A nanobody against nucleoid-associated protein BP1550

The starting design is a 113-residue nanobody whose three binding loops sit against a largely helical, acidic surface of nucleoid-associated protein BP1550.

Target: MMKGQLAGLMRQAQQMQENMKKAQDALAEIQVEGAAGGGLVKVTMTCRHDVKRVAIDASLLGEDKDMLEDLVAAAFNDALRKAEATSQEKMASVTAGMPLPPGMKLPF

Starting design: QVQLVESGGGLVQPGRSLRLSCAASGYTRRASFMAWYRQAPGKQRELVASILSSGKTKYADSVKGRFTISRDNGKNTVYLQMNSLKPEDTAVYYCNVNDPRYWGQGTQVTVSS

Folding the sequences together gives this model.
């Protein structure tokens, strides 16, 4: 590779790394909502998995404890799936904005 | 792993009845929440009725007094008895349990003269 091509490749890689760090930091501010039992339990968390709220419909508070626990688990798993999907979409937009040189892999 | 199989749909005249069933497999114990949803052409999927393992039920306003949800905890099976069917009940009916990820193929209900 000629010296000018290598320098350009290095600058592209550095910009990609900077953009990826910015995107990862931004994930902490993106919230998603998971739900289960038709919305009887809702969980809000960030894409860095910081849980902000668990909302439980009052109709569940007098019911079977096992039912509540199952629905809470399902709502958390739904929130986690949405957080992962959102994180993947965010990181994909970083790579779409700066094409990778041939043979280069993303560090994440 | 979890599979949902809906059945009992068909073509019926207004005022008639249908009974839907849905078997949920892949659970090691009873499902805590079971529900029926429906989706008419060009519309979003909407909750029709739900039932908790305790037997407590909830209904959409549009079906109250006409539809009855029930369940067999031993079989993890949910039923929807649909009486006094109207053309606006025409939709694909889906069952769902606890986890919103799992849906079956649905069963078509068509209410038409």
């Amino acid at each position: 590779m000629m010296k000018g091509q290598l320098a350009g490749l290095m600058r592209q890689a550095q910009q990609m790394q900077e953009n990826m760090k910015k995107a990862q930091d931004a994930l902490a501010e993106i919230q998603v909502e998971g739900a289960a039992g038709g919305g009887l339990v809702k969980v809000t968390m960030t894409c860095r998995h910081d849980v902000k709220r668990v909302a439980i419909d009052a109709s569940l508070l007098g019911e079977d404890k096992d039912m509540l626990e199952d629905l809470v688990a399902a709502a958390f798993n739904d929130a986690l799936r949405k957080a992962e999907a959102t994180s993947q979409e965010k990181m994909a937009s970083v790579t779409a904005g700066m094409p990778l040189p041939p043979g280069m892999k993303l560090p994440f | 792993q979890v599979q949902l199989v809906e059945s009992g749909g068909g073509l019926v005249q207004p005022g008639r009845s249908l009974r839907l069933s849905c078997a949920a497999s892949g659970y090691t114990r009873r499902a805590s929440f079971m529900a029926w949803y429906r989706q008419a052409p060009g519309k979003q999927r909407e909750l029709v009725a739900s039932i908790l393992s305790s037997g407590k039920t909830k209904y959409a306003d549009s079906v109250k007094g006409r539809f009855t949800i029930s369940r067999d905890n031993g079989k993890n099976t949910v039923y929807l008895q649909m009486n006094s069917l109207k053309p606006e009940d025409t939709a694909v009916y889906y069952c769902n349990v606890n986890d919103p990820r799992y849906w079956g193929q649905g069963t078509q209900v068509t209410v038409s003269s």

All structures and binding changes here are computed, and none is confirmed by measurement. Numbering runs sequentially along each chain, without an antibody scheme.

In the binder's CDR1, Arg29 and Arg30 form salt bridges with target Asp70 and Asp64, Ser32 meets target Met67 and Asp70, and Phe33 rests on target Gly37, Gly38 and Leu40. CDR2 lies against target Glu63 and Met67, while CDR3 reaches target Gly37, Leu71, Asp78 and Arg81. Each round makes swaps in the template, the best binder so far.

1. Problem: Does R101F hurt binding? Solution: No, it is predicted to help, and it joins the template. Binder Arg101 holds a positive charge beside target Arg81. Phenylalanine keeps the packing against that residue, probably gaining by removing the repulsion.

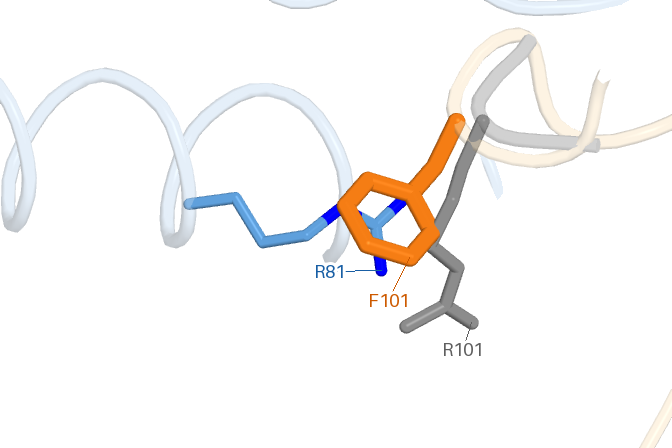
R101F beside target Arg81, with the old side chain gray, the new one orange and target residues blue. Throughout, dashed lines are the polar contacts of just the one model drawn; some don't hold up in repeat predictions, and the text doesn't count them.

2. Problem: Does L52F make a better binder? Solution: No, a worse one by prediction, so the template stays. Leucine touches target Glu63 and Met67; the ring keeps Met67 but trades Glu63 for Leu40 and Leu60. Its bulk may fit poorly despite the hydrophobic partners.

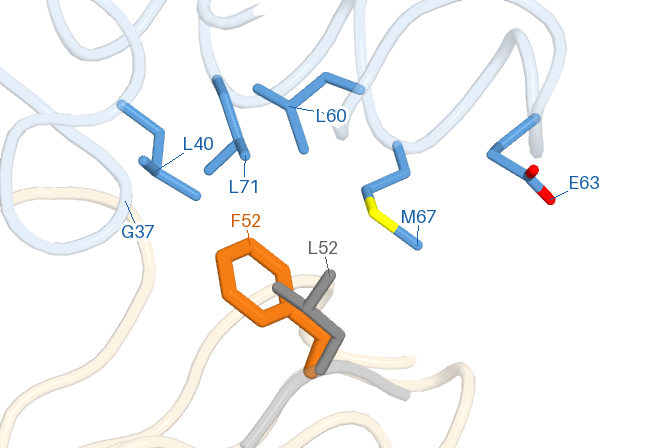
L52F with target Leu40, Leu60, Glu63 and Met67.

3. Problem: Do S54H and K58L together cost any binding? Solution: Yes, predicted binding falls, and both are dropped. Histidine keeps serine's hydrogen bond to target Glu63 and adds packing there, while binder position 58 has no lasting contact either way. These contacts do not explain the loss.

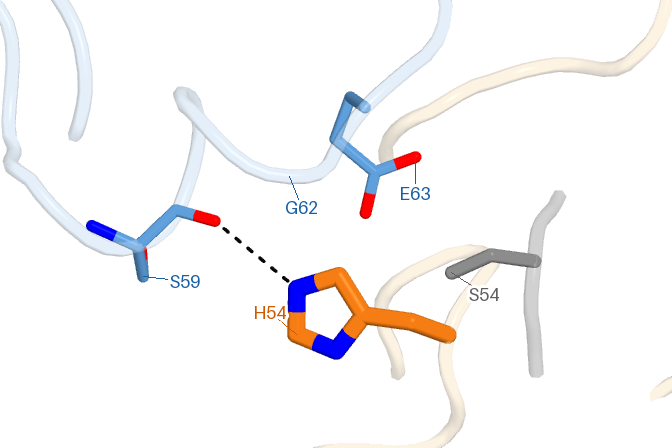
S54H with target Ser59, Gly62 and Glu63.

4. Problem: Do L52G and S54H weaken or strengthen the grip? Solution: They greatly weaken the predicted grip and are discarded. The variant cannot be placed reliably. Losing leucine's packing against target Glu63 and Met67 is a plausible cause, but neither swap is tested alone.

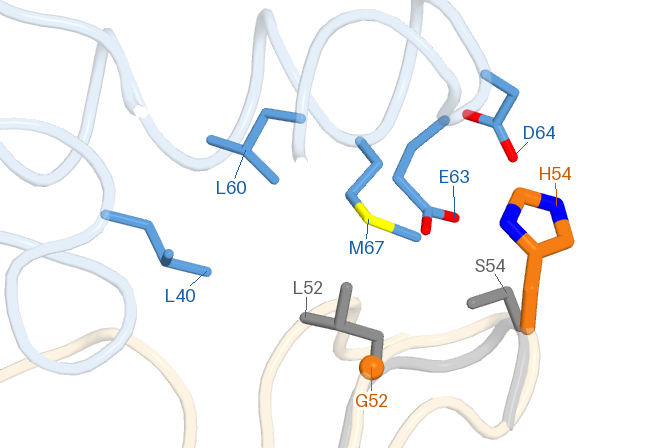
L52G and S54H laid onto the template's pose, with target Glu63 and Met67.

5. Problem: Would F33Y disrupt binding? Solution: No, modelled binding looks undisturbed, and the template keeps Phe33. Both rings lie against target Gly37 and Gly38, so the added hydroxyl seems tolerated without contributing here.

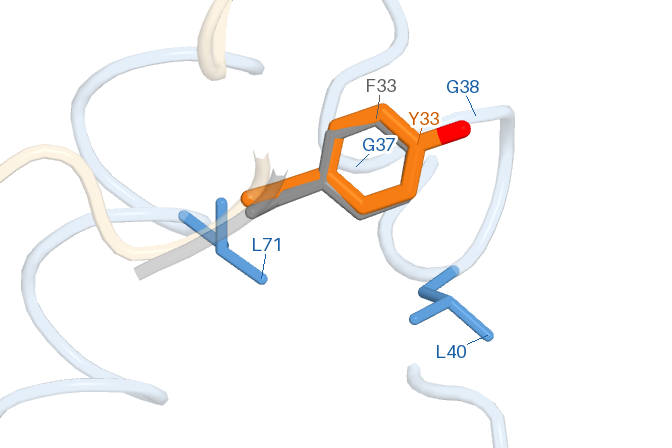
F33Y with target Gly37, Gly38, Leu40 and Leu71.

6. Problem: Before S32K goes on an order sheet, does it hurt binding? Solution: Yes, predicted binding suffers, so serine stays. Lysine still touches target Met67 and lies along Asp66 and Asp70, but forms no salt bridge. That may not repay the loss of serine's hydrogen bond to Asp70.

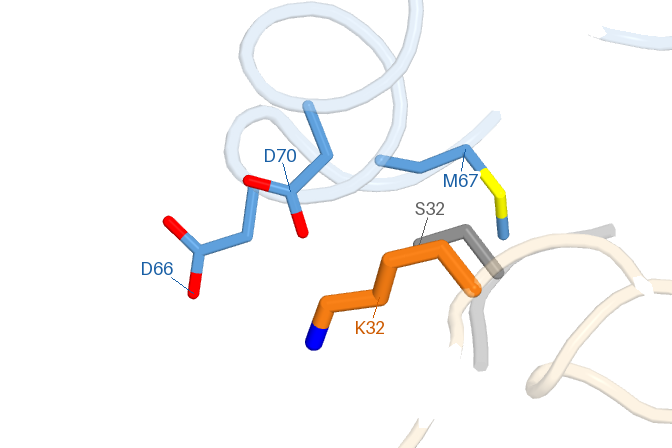
S32K with target Asp66, Met67 and Asp70.

7. Problem: Does F33L improve the binder? Solution: No, it is predicted to be far worse and is dropped. No dependable bound arrangement emerges. Target Gly37 and Gly38 offer bare backbone, which a flat ring probably covers better than branched leucine.

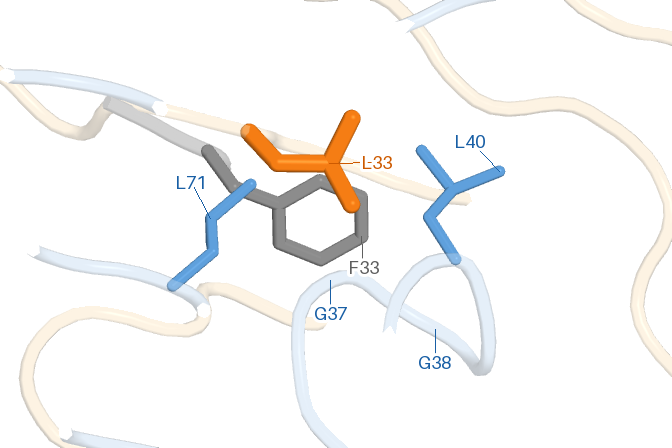
F33L with target Gly37, Gly38, Leu40 and Leu71.

8. Problem: Does P100L cost us anything? Solution: Yes, a great deal of predicted binding, so proline stays. Binder Pro100 nestles against target Ala35 and Asp78, whereas the leucine variant has no trustworthy placement. Proline's compact ring may both fit the site and shape CDR3.

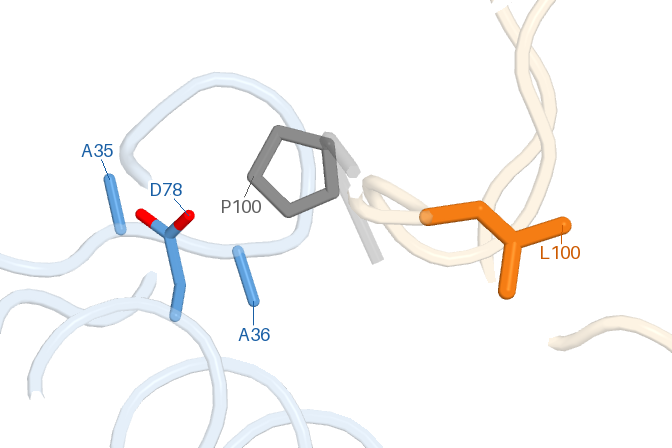
P100L laid onto the template's pose, with target Ala35, Ala36 and Asp78.

9. Problem: Does S54K loosen or tighten the grip? Solution: Neither; the computed grip is essentially unchanged, and the template stands. Serine's hydrogen bond to target Glu63 gives way to one from the binder's backbone, while lysine bonds to the target's Gly62 backbone and pairs with Asp64. Other contacts rearrange, and losses may offset the gains: binder Ser32 gives up its bond to target Asp70, and binder Leu52 leaves target Met67.

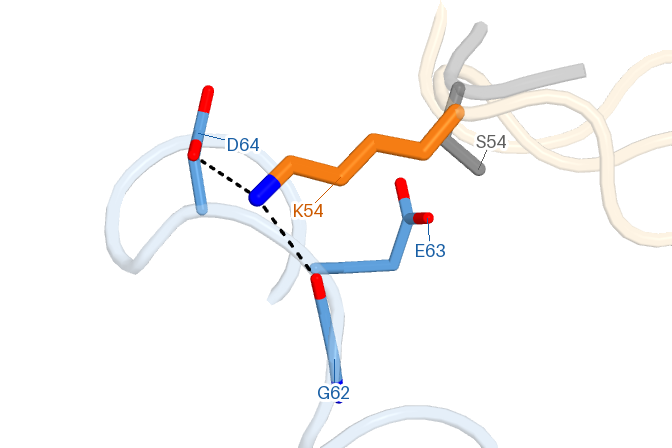
S54K with target Gly62, Glu63 and Asp64.

10. Problem: Would N98F disrupt binding? Solution: Yes, predicted binding weakens, and the swap is dropped. The backbone hydrogen bond to target Gly37 survives, and packing spreads from target Leu71 to Asp70 and Ala74. Binder Phe33 loses target Gly38. The larger ring may crowd this spot despite its added contacts.

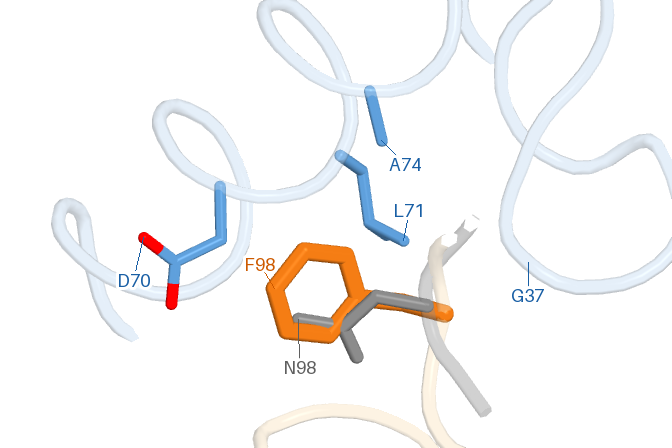
N98F with target Gly37, Asp70, Leu71 and Ala74.

11. Problem: Does P100H hurt binding? Solution: Yes, modelled binding suffers, and proline stays. Histidine finds no stable partner to replace target Ala35 and Asp78, and the binder shifts. New contacts from binder Arg29, Phe33 and Asn98 apparently fail to compensate.

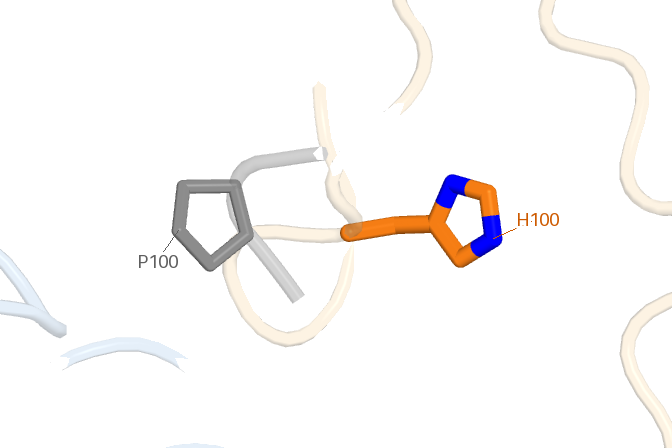
P100H, with the old binder laid onto the new pose.

12. Problem: Does N98G make a better binder? Solution: Yes, by prediction, and it joins the template. Glycine gives up asparagine's packing against target Leu71 but keeps the backbone bond to target Gly37. Binder Phe33 leaves target Gly38 and reaches Met67 and Leu71, suggesting that the vacated space lets it settle against the helix. Binder Ser53 gains a hydrogen bond to target Glu63, while binder Ser32 loses its bond to target Asp70.

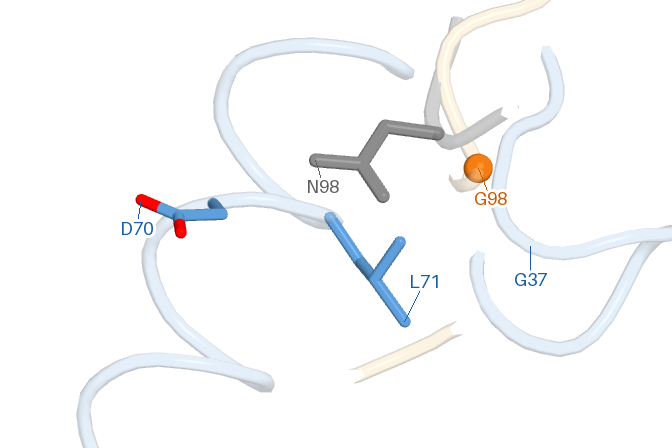
N98G with target Gly37, Asp70 and Leu71.

13. Problem: Does D99P cost any binding? Solution: Yes, predicted binding drops, so aspartate stays. Binder Asp99 touches target Ala74 and forms a salt bridge with Arg81; proline instead meets target Asp70 and Leu71. The binder shifts, its Lys56 pairing with target Glu63 and its Phe33 leaving the helix. The lost bridge and ring packing probably outweigh the gains.

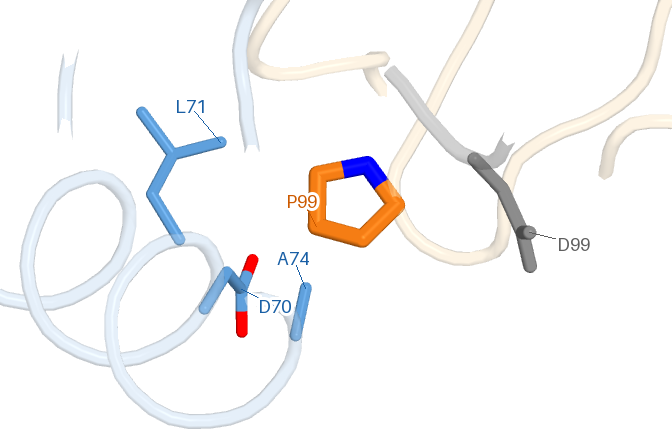
D99P with target Asp70, Leu71 and Ala74, the old binder laid onto the new pose.

14. Problem: Does P100Y weaken or strengthen the grip? Solution: It sharply weakens the predicted grip and is discarded. Proline rests against target Ala36 and Asp78 in this template. Tyrosine instead touches target Ala35 and hydrogen-bonds to the backbone of Gly38 and Gly39, which seems a poor substitute for proline's shape.

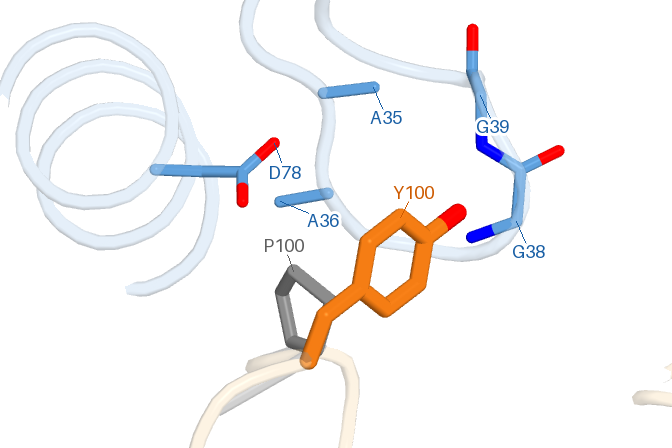
P100Y with target Ala35, Ala36, Gly38, Gly39 and Asp78.

15. Problem: Would G98R with F101P disrupt binding? Solution: Yes, severely in the prediction, and neither is kept. The template meets target Gly37 and Arg81 here, but the variant has no reliable placement. Arginine may crowd the interface, or proline may distort CDR3; their effects cannot be separated.

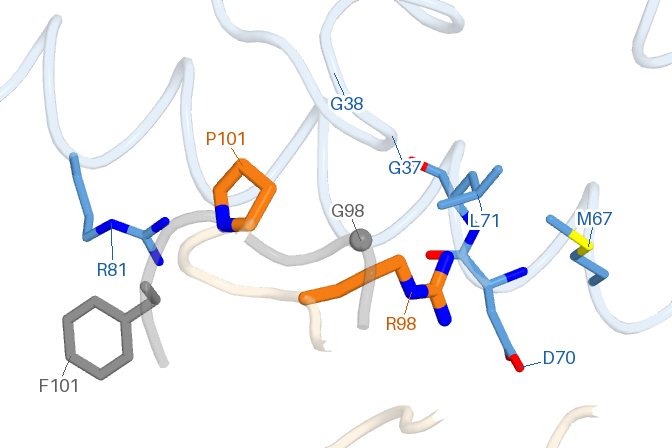
G98R and F101P with target Gly37, Asp70, Leu71 and Arg81.

16. Problem: Do S32K and F33Y together hurt binding? Solution: No, they are predicted to help, and both join the template. Where serine touches only target Met67, lysine adds salt bridges with target Asp64 and Asp66. Tyrosine keeps the ring's packing against target Gly37, Leu40, Met67 and Leu71 and adds a hydrogen bond to the Gly37 backbone. Neither swap helps alone on the earlier template, so the gain may depend on their pairing, on binder Gly98, or on both. Serine also no longer has a bond to target Asp70 to lose.

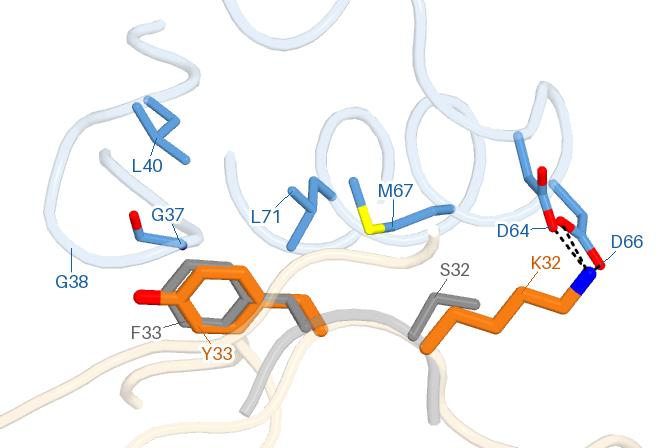
S32K and F33Y with target Gly37, Asp64, Asp66 and Met67.

17. Problem: Do G98P and F101W make a better binder? Solution: No, a far worse one by prediction, and the template stands. No credible bound arrangement emerges. Proline lacks a backbone NH and may upset the bond to target Gly37, while tryptophan may be too large beside target Arg81; neither can be singled out.

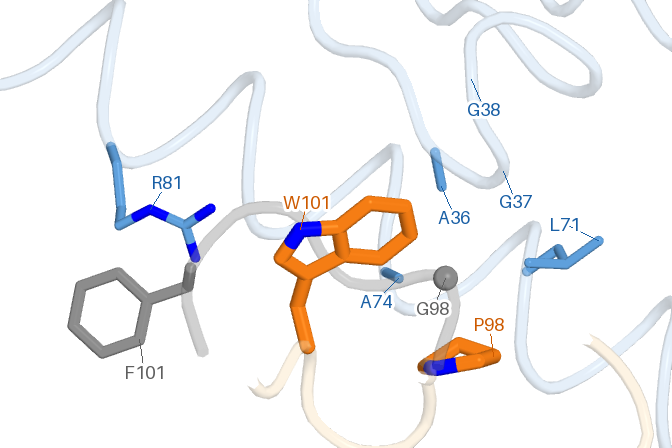
G98P and F101W with target Gly37, Leu71 and Arg81.

The best design comes from round 16 and carries S32K, F33Y, N98G and R101F. It is predicted to bind far better than the start, with moderate confidence in the modelled interface.

Final design: QVQLVESGGGLVQPGRSLRLSCAASGYTRRAKYMAWYRQAPGKQRELVASILSSGKTKYADSVKGRFTISRDNGKNTVYLQMNSLKPEDTAVYYCNVGDPFYWGQGTQVTVSS

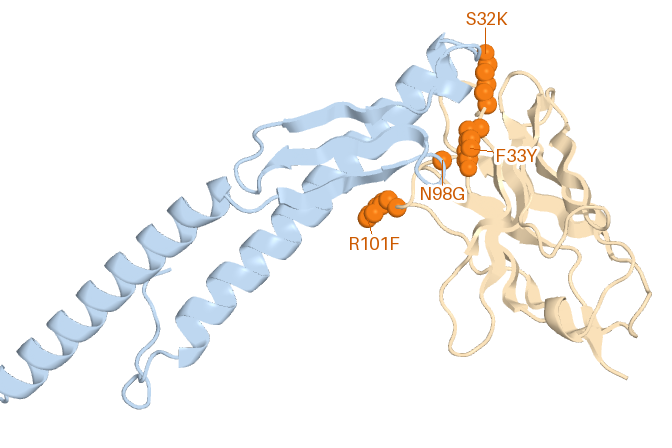
The final complex, with the target pale blue, the binder pale orange and side chains that differ from the start as orange spheres.

Against this target, the predictions favor an aromatic ring at binder position 33, spanning the target's glycine loop and its Met67 and Leu71. Binder Arg29 and Lys32 pair with the target's acidic residues, though lysine helps only in the design with Tyr33 and Gly98. In CDR2, they favor keeping Leu52, with Ser53 and Ser54 bonding to target Glu63; lysine is tolerated at 54.

In CDR3, they favor tiny Gly98 against the target's Gly37 backbone, acidic Asp99 and uncharged Phe101 beside target Arg81, and rigid Pro100 between them. They argue against bulk at binder positions 52 and 98, losing the ring at 33, replacing Pro100, and placing a positive charge next to target Arg81.